Interviewer: The target is a thioesterase domain-containing protein from Bacteria candidate phyla: MGEPALLHLKVRHYEVDSYGHVNHANYAHYFETARIEALEAVGLSLAEMQRQGYLIFAADLSIKYRSPAGVGETLEIITYIRDIRGARSLWVQEIREAGSRRVVATAEVTGAFMTETGRPVRAPQTFIEKLSALCVADAAAPGASHEPEIGGWRRWCLCRGRGLSGALRRMVA

The starting binder is a nanobody, numbered sequentially along its chain: QVQLQESGGGLVQAGGSLRLSCAASGSITSNNSMGWYRQAPGKQREFVAISHRGLITYAGSVKGRFTISRDNAKNTVYLQMNSLEPEDTAVYYCNVLKRPRDYWGQGTQVTVSA

Predicted structure:
Amino acid sequence: MGEPALLHLKVRHYEVDSYGHVNHANYAHYFETARIEALEAVGLSLAEMQRQGYLIFAADLSIKYRSPAGVGETLEIITYIRDIRGARSLWVQEIREAGSRRVVATAEVTGAFMTETGRPVRAPQTFIEKLSALCVADAAAPGASHEPEIGGWRRWCLCRGRGLSGALRRMVA
Amino acid sequence: QVQLQESGGGLVQAGGSLRLSCAASGSITSNNSMGWYRQAPGKQREFVAISHRGLITYAGSVKGRFTISRDNAKNTVYLQMNSLEPEDTAVYYCNVLKRPRDYWGQGTQVTVSA
Repeated sequence: MGEPALLHLKVRHYEVDSYGHVNHANYAHYFETARIEALEAVGLSLAEMQRQGYLIFAADLSIKYRSPAGVGETLEIITYIRDIRGARSLWVQEIREAGSRRVVATAEVTGAFMTETGRPVRAPQTFIEKLSALCVADAAAPGASHEPEIGGWRRWCLCRGRGLSGALRRMVA
Repeated sequence: QVQLQESGGGLVQAGGSLRLSCAASGSITSNNSMGWYRQAPGKQREFVAISHRGLITYAGSVKGRFTISRDNAKNTVYLQMNSLEPEDTAVYYCNVLKRPRDYWGQGTQVTVSA
């Protein structure tokens, strides 16, 4: 059972637009940096994965902007994995102001493992084991399906060993 | 469920030191963050320091003066505050993130007199 990774950063002057708000494109940079830091925290730095013949990249990125952030604010970026299936991993991220907890932006990101030749490839079992430290178990509501609420998200997570490993094996072509 | 109990606050003269403690009860591991935040009168609560997966981050205003440390066997985080200044006067809060919830202590008052 895993826990989220956290990254703190302070908004800098060059990151804001003419309205005094963080430029929308820089949120993608913040989310990416947080994912890279999360991977390093579990022993799967980009360099380490590449040494083993694997690349990971973002295949899809969905960002929702909730409230603007300005210069000098300290942001807290929360990162965890909701699901790992085959070559793909679903990352869930939230940026909030660190003191007030005001939600600034959220993201869902699909990561994809590839060989160095550019072919999609299943994550090795050793990678899955390390990534499990970032898998956040849902607060279980058996049989329930629920739309997420800010701060009250009920998650459906298959990263617990029983469901995810079995599902991945059954996806053989 | 996590419960947090801060201690160690008090009154100190500028240049002095205090050590805060926060004991956590409940289901937490070394993978959970434990951090310190503070709120001065009339201001928003602000980040001070955090220990997360063996990594430590400080707010710029306290770096070099404050030291966070953690005893995982006791589920306790400490904040050693040296070279205290009147601007450090605040209620200091302990926080643990265990998704989906933040857990907060009741706070401990630190007052630094000139």

Designer: Every structure and outcome here is a computed prediction, not a measurement.

Interviewer: So if I introduce p.His52Arg into the binder, does binding go down?

Designer: Yes, predicted binding drops sharply. His52, in CDR2, rests against the target's Ala5 and Leu6 and hydrogen-bonds to the Leu6 backbone. With arginine, no reliable binding pose emerges. A long, charged side chain probably fits poorly so close to the target's strand, and the starting design stays.

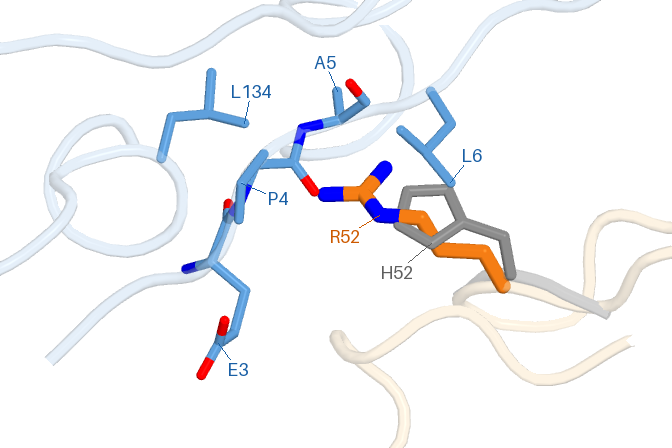
The p.His52Arg variant is laid onto the earlier pose, with the old side chain gray, the new one orange and target residues, including Pro4, Ala5 and Leu6, blue. Only one of the repeated predictions is pictured each time, with dashes for its possible hydrogen bonds; some don't hold up in repeat predictions, and the text doesn't count them.

Interviewer: What verdict would you give p.Arg99Asn?

Designer: Favourable; predicted binding goes up, making this the best design so far. In CDR3, asparagine keeps arginine's packing against the target's Pro4 and Val136 and adds a hydrogen bond from its own backbone to the target's Glu3, though binder Leu97 loses touch with target Ile78. The packing here seems to need neither arginine's length nor its charge.

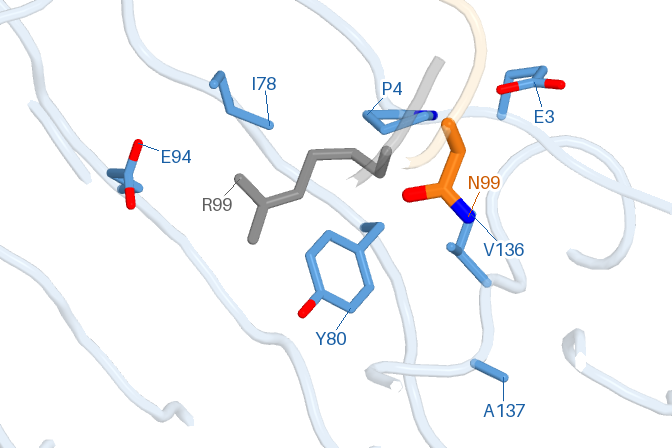
The p.Arg99Asn site is shown with target Glu3, Pro4 and Val136.

Interviewer: Suppose p.Ile50Arg is introduced. What happens to binding?

Designer: It probably weakens a great deal, so isoleucine stays. Ile50 in CDR2 lies against the target's His8, and the arginine variant cannot be placed on the target with confidence. I infer that this spot suits a compact, nonpolar side chain and has trouble accommodating a large, charged one.

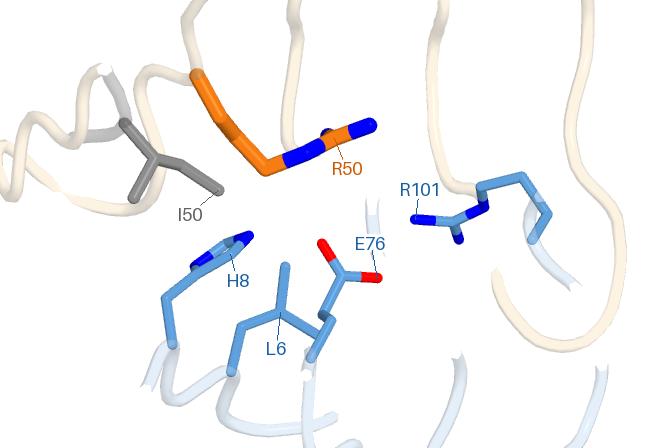
The p.Ile50Arg mutation appears with target Leu6, His8, Glu76 and Arg101.

Interviewer: Categorise p.Leu97Phe: affinity-enhancing, affinity-reducing or affinity-neutral.

Designer: Affinity-enhancing in the prediction, and it joins Asn99 in the best design so far. Leucine at this CDR3 position touches only Leu6 on the target, whereas phenylalanine also reaches Ile78 and Arg96. The broader ring likely covers more of this hydrophobic patch, and an aromatic face can sit comfortably against an arginine side chain.

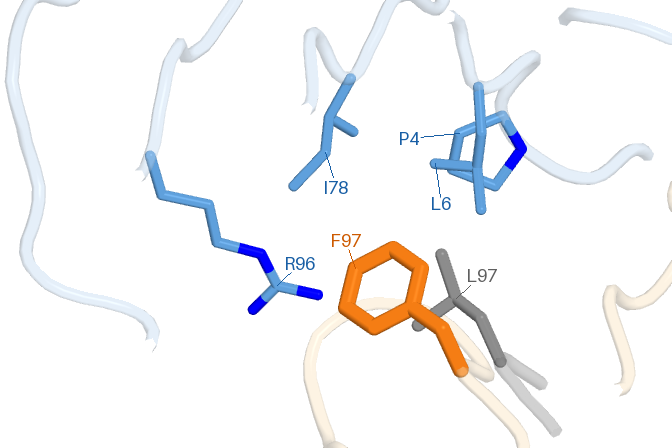
The p.Leu97Phe site is drawn with target Pro4, Leu6, Ile78 and Arg96.

Interviewer: Which direction does binding move with p.Phe97Asp?

Designer: Steeply downward, as modelled, so phenylalanine is kept. The ring that covers the target's Leu6, Ile78 and Arg96 is gone, and no convincing complex forms. Even with that arginine nearby, a short carboxylate probably pays too much for shedding its water beside nonpolar side chains.

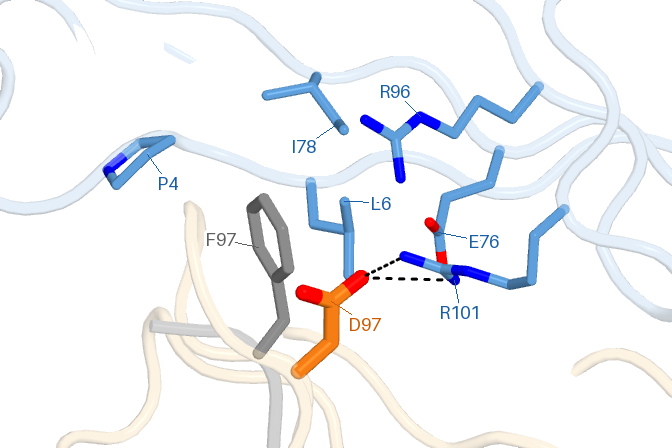
The p.Phe97Asp mutation is shown among target Leu6, Glu76, Ile78 and Arg96.

Interviewer: If I introduce p.Asp102Lys, does binding go down?

Designer: Yes, it is predicted to fall a long way. Asp102 in CDR3 forms salt bridges with the target's Arg96 and Arg101, while the lysine variant has no dependable pose. Reversing the charge presumably turns attraction into repulsion. Aspartate stays.

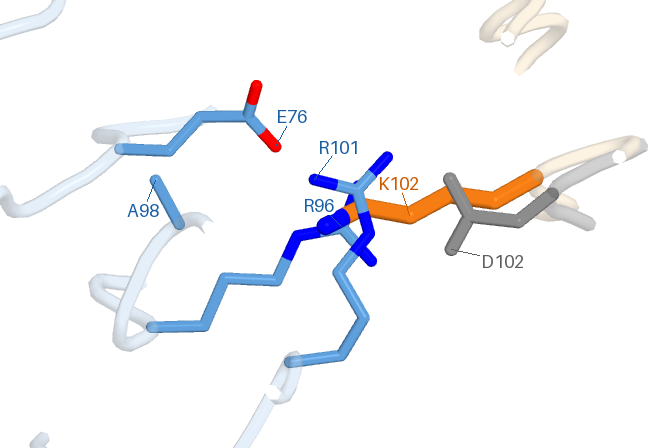
The p.Asp102Lys variant is laid onto the earlier pose beside target Glu76, Arg96 and Arg101.

Interviewer: What is your verdict on p.His52Ile?

Designer: Strongly unfavourable; predicted binding goes down, and the mutation is dropped. In the best design so far, His52 hydrogen-bonds to the backbone of target Pro4 and Leu6 and leans on Ala5 and Leu6. Isoleucine leaves the binder's placement uncertain. Its side chain cannot form hydrogen bonds, which suggests that nonpolar packing alone is insufficient here.

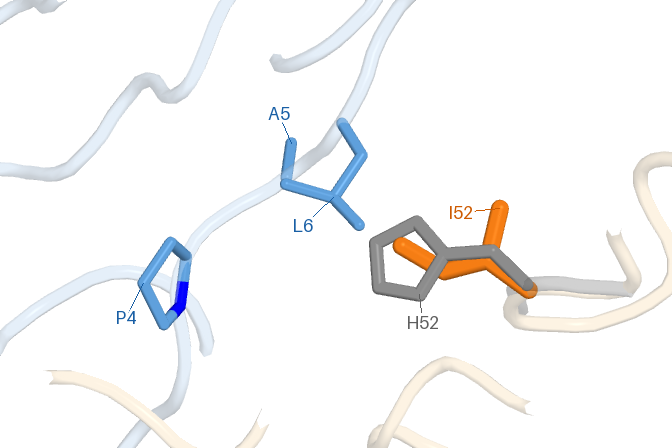
The p.His52Ile variant is overlaid on the earlier pose next to target Pro4, Ala5 and Leu6.

Interviewer: Suppose the next step is p.Arg53Gly. What happens?

Designer: Binding likely weakens severely, so arginine remains. Arg53 in CDR2 hydrogen-bonds to the backbone of the target's Glu3 and Ala133, while glycine makes no lasting contact. Elsewhere, binder Asn32 loses its packing on target Glu3, binder His52 its packing on target Ala5, and binder Asn95 its hydrogen bond to target Arg101. Binder Asp102 does gain packing against Arg101, but the spread of losses suggests that Arg53 steadies the wider interface.

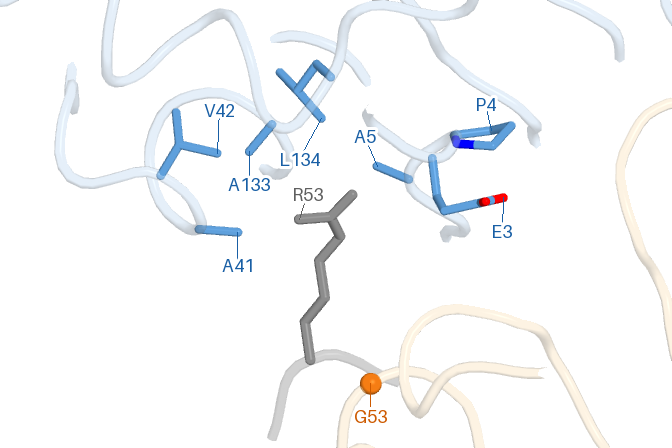
The p.Arg53Gly site is shown with target Glu3, Ala41, Ala133 and Leu134.

Interviewer: How would you categorise p.Phe97Ala for affinity?

Designer: Affinity-reducing, by a large predicted margin, and it is set aside. Phenylalanine spans the target's Leu6, Ile78 and Arg96, whereas alanine yields no trustworthy pose. Since alanine adds no charge, simply removing the nonpolar bulk appears enough to undermine the interface.

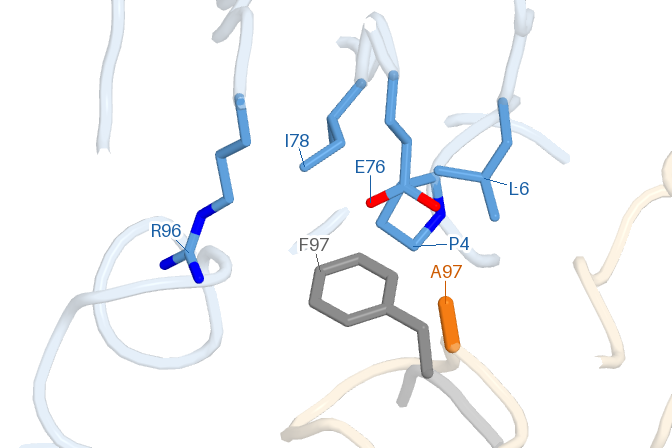
The p.Phe97Ala mutation appears beside target Pro4, Leu6, Ile78 and Arg96.

Interviewer: Which way does binding move with p.Phe97Tyr?

Designer: Nowhere much; the prediction stays about flat. Tyrosine keeps the ring's contacts with target Leu6, Ile78 and Arg96 and also touches Pro4. The shared aromatic ring seems to be what matters, with the hydroxyl adding no clear benefit, so Phe97 stays.

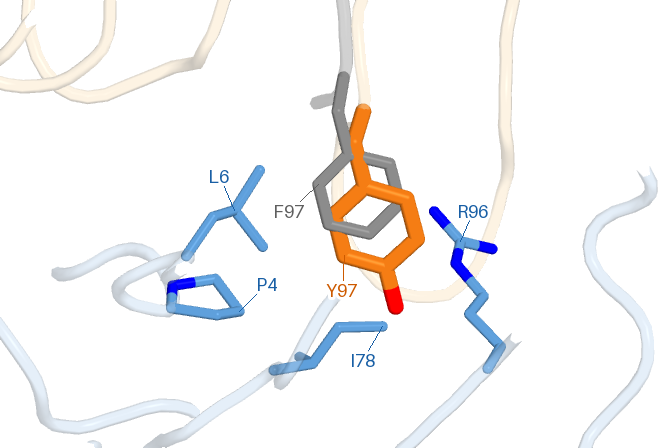
The p.Phe97Tyr site is drawn with target Pro4, Leu6, Ile78 and Arg96.

Interviewer: So if I introduce p.Asp102Glu, does binding go down?

Designer: Yes, modelled binding drops heavily, and aspartate is retained. Aspartate pairs with the target's Arg96 and Arg101, yet glutamate, with the same charge, gives no well-defined complex. Its extra methylene may carry the carboxylate out of position, which would mean that geometry matters here as well as charge.

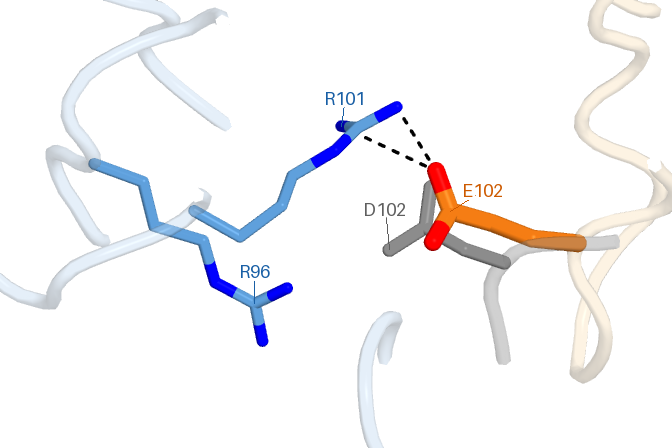
The p.Asp102Glu mutation is shown with target Arg96 and Arg101.

Interviewer: What verdict would you give p.His52Gln?

Designer: Favourable; computed binding goes up, and this becomes the best design so far. Glutamine gives up histidine's packing on target Ala5 and Leu6 but keeps the hydrogen bonds to the Pro4 and Leu6 backbone. Binder Ser33 now meets target Leu6, and binder Leu55 meets target Ala41. A flexible, neutral amide may satisfy the backbone while letting neighbouring residues settle closer.

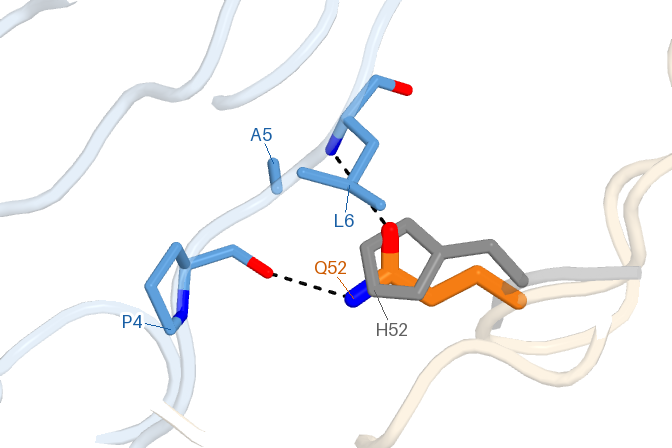
The p.His52Gln site appears with target Pro4, Ala5 and Leu6.

Interviewer: Suppose p.Asn99Thr is introduced. What happens to binding?

Designer: Probably little change at all, so asparagine stays. At this stage Asn99 rests against the target's Pro4 and Val136. Threonine trades that for hydrogen bonding to target Glu3 through its own backbone and side chain, while binder Phe97 loses contact with target Arg96. The gains and losses may roughly cancel.

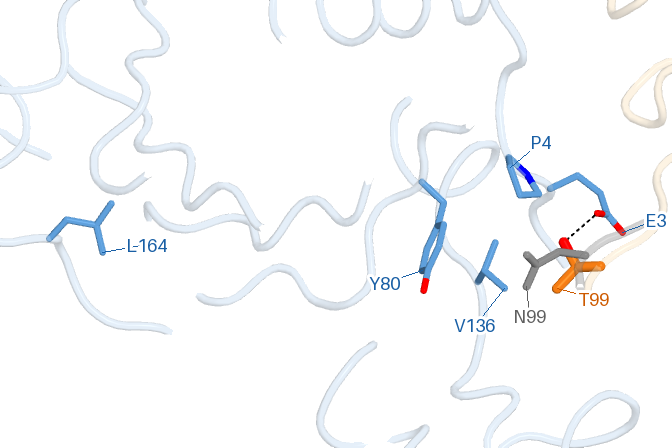
The p.Asn99Thr mutation is drawn with target Glu3, Pro4 and Val136.

Interviewer: Is p.Ile50Val affinity-enhancing, affinity-reducing or affinity-neutral?

Designer: Affinity-neutral, as predicted, and isoleucine is kept. Both residues sit against the target's His8. Valine is a carbon smaller but is also branched and nonpolar, which appears sufficient for this contact.

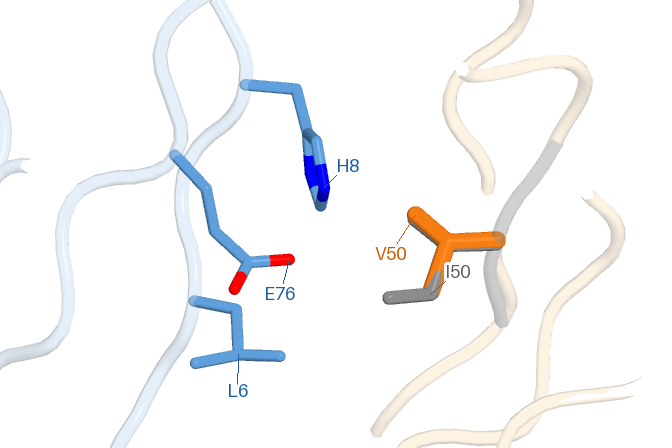
The p.Ile50Val site is shown with target Leu6, His8 and Glu76.

Interviewer: Which direction does binding move with p.Asn95Gln?

Designer: It is expected to stay about level, so Asn95 remains in CDR3. Asparagine hydrogen-bonds to the target's Arg101, which the longer glutamine only grazes, while binder Tyr37 gains contact with target Gly99. Either that hydrogen bond contributes little or the new contact makes up for it.

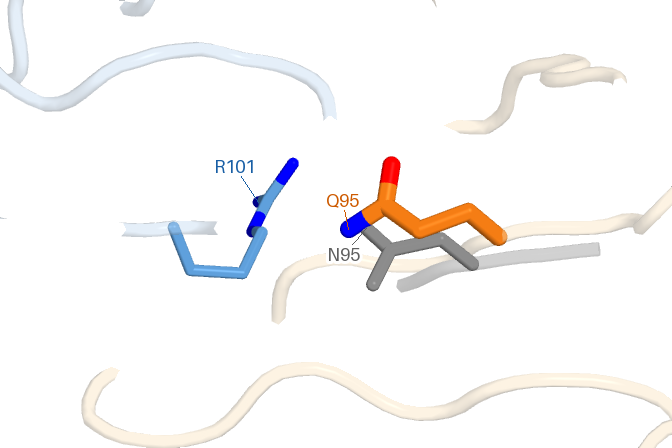
The p.Asn95Gln mutation appears beside target Arg101.

Interviewer: If I introduce p.Leu55Ile, does binding go down?

Designer: No, predicted binding holds steady, and leucine stays. Either side chain at this CDR2 position touches the target's Ala41, so this small nonpolar contact seems indifferent to where the chain branches.

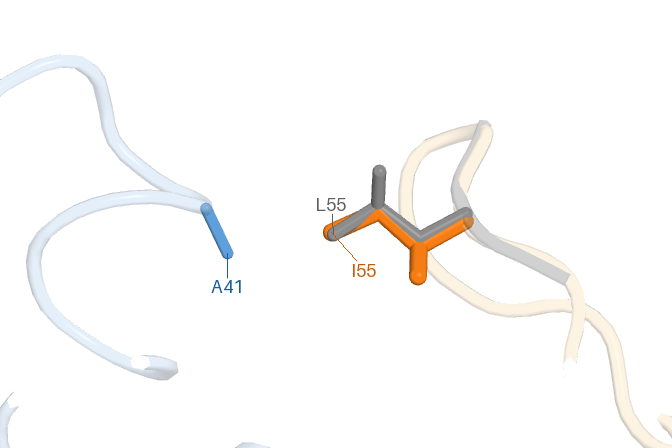
The p.Leu55Ile site is drawn with target Ala41.

Interviewer: What is your verdict on p.Asp102Tyr?

Designer: Unfavourable; predicted binding goes down, and aspartate is kept. The salt bridges to target Arg96 and Arg101 give way to hydrogen bonds and packing with Glu76 and Arg101, and the binder shifts. Its Tyr37 hydrogen-bonds to target His8 in place of Arg101. Binder Ile50 and Arg53 gain contact with target Leu6 and Ala41 respectively, while binder Ser33 and Arg45 lose their packing on target Leu6 and Gly99. The rearrangement apparently cannot replace the charge pairing.

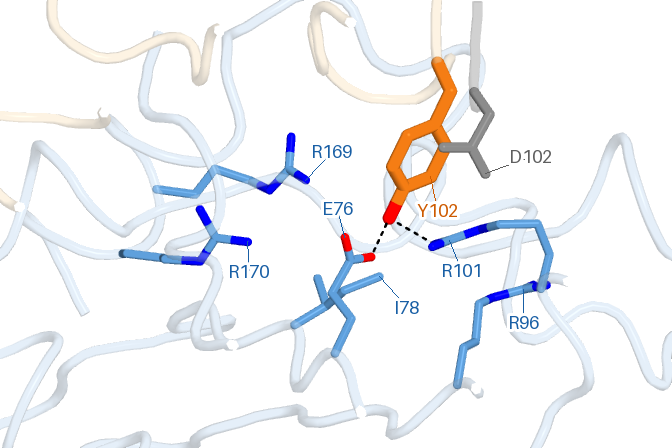
The p.Asp102Tyr mutation is shown with target Glu76, Ile78, Arg96 and Arg101.

Interviewer: Suppose p.Phe97Tyr is introduced again, now with Gln52 in the binder. What happens?

Designer: Probably little change in binding, so phenylalanine stays. Both rings now lie against the target's Pro4, Leu6, Ile78 and Arg96. The hydroxyl again seems to be tolerated without offering an advantage.

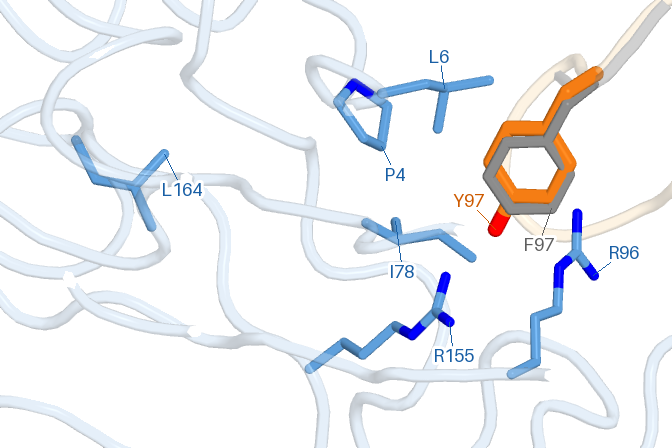
The p.Phe97Tyr site appears with target Pro4, Leu6, Ile78 and Arg96.

Interviewer: Which design comes out best overall?

Designer: The one carrying p.His52Gln, p.Leu97Phe and p.Arg99Asn. It is predicted to bind far better than the starting design, and its interface is modelled with confidence.

Its sequence is: QVQLQESGGGLVQAGGSLRLSCAASGSITSNNSMGWYRQAPGKQREFVAISQRGLITYAGSVKGRFTISRDNAKNTVYLQMNSLEPEDTAVYYCNVFKNPRDYWGQGTQVTVSA

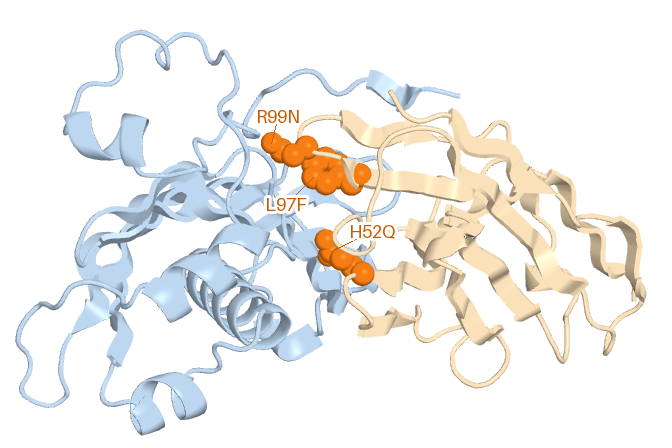
The whole final complex is shown with the target pale blue, the binder pale orange and the side chains that differ from the start as orange spheres.

Interviewer: What does this target want from a binder?

Designer: The predictions favour an aromatic ring at binder position 97, phenylalanine or tyrosine, over the target's Pro4, Leu6, Ile78 and Arg96. At binder position 102 they favour aspartate, paired with target Arg96 and Arg101. In CDR2 they favour side chains that hydrogen-bond to the target's backbone: glutamine ahead of histidine at 52, for Pro4 and Leu6, and arginine at 53, for Glu3 and Ala133.

There is more latitude elsewhere in the binder. Position 99 does better with asparagine than arginine, and threonine serves about as well. Position 50 accepts isoleucine or valine, 55 leucine or isoleucine, and 95 asparagine or glutamine. CDR1 and framework residues such as Tyr37, Phe47 and Trp104 also touch the target, but no step tests them.

The predictions argue against alanine or aspartate at 97, arginine at 50 or 52, isoleucine at 52 and glycine at 53. They also disfavour lysine, tyrosine and even glutamate at 102, where the target appears to want both a negative charge and a short reach.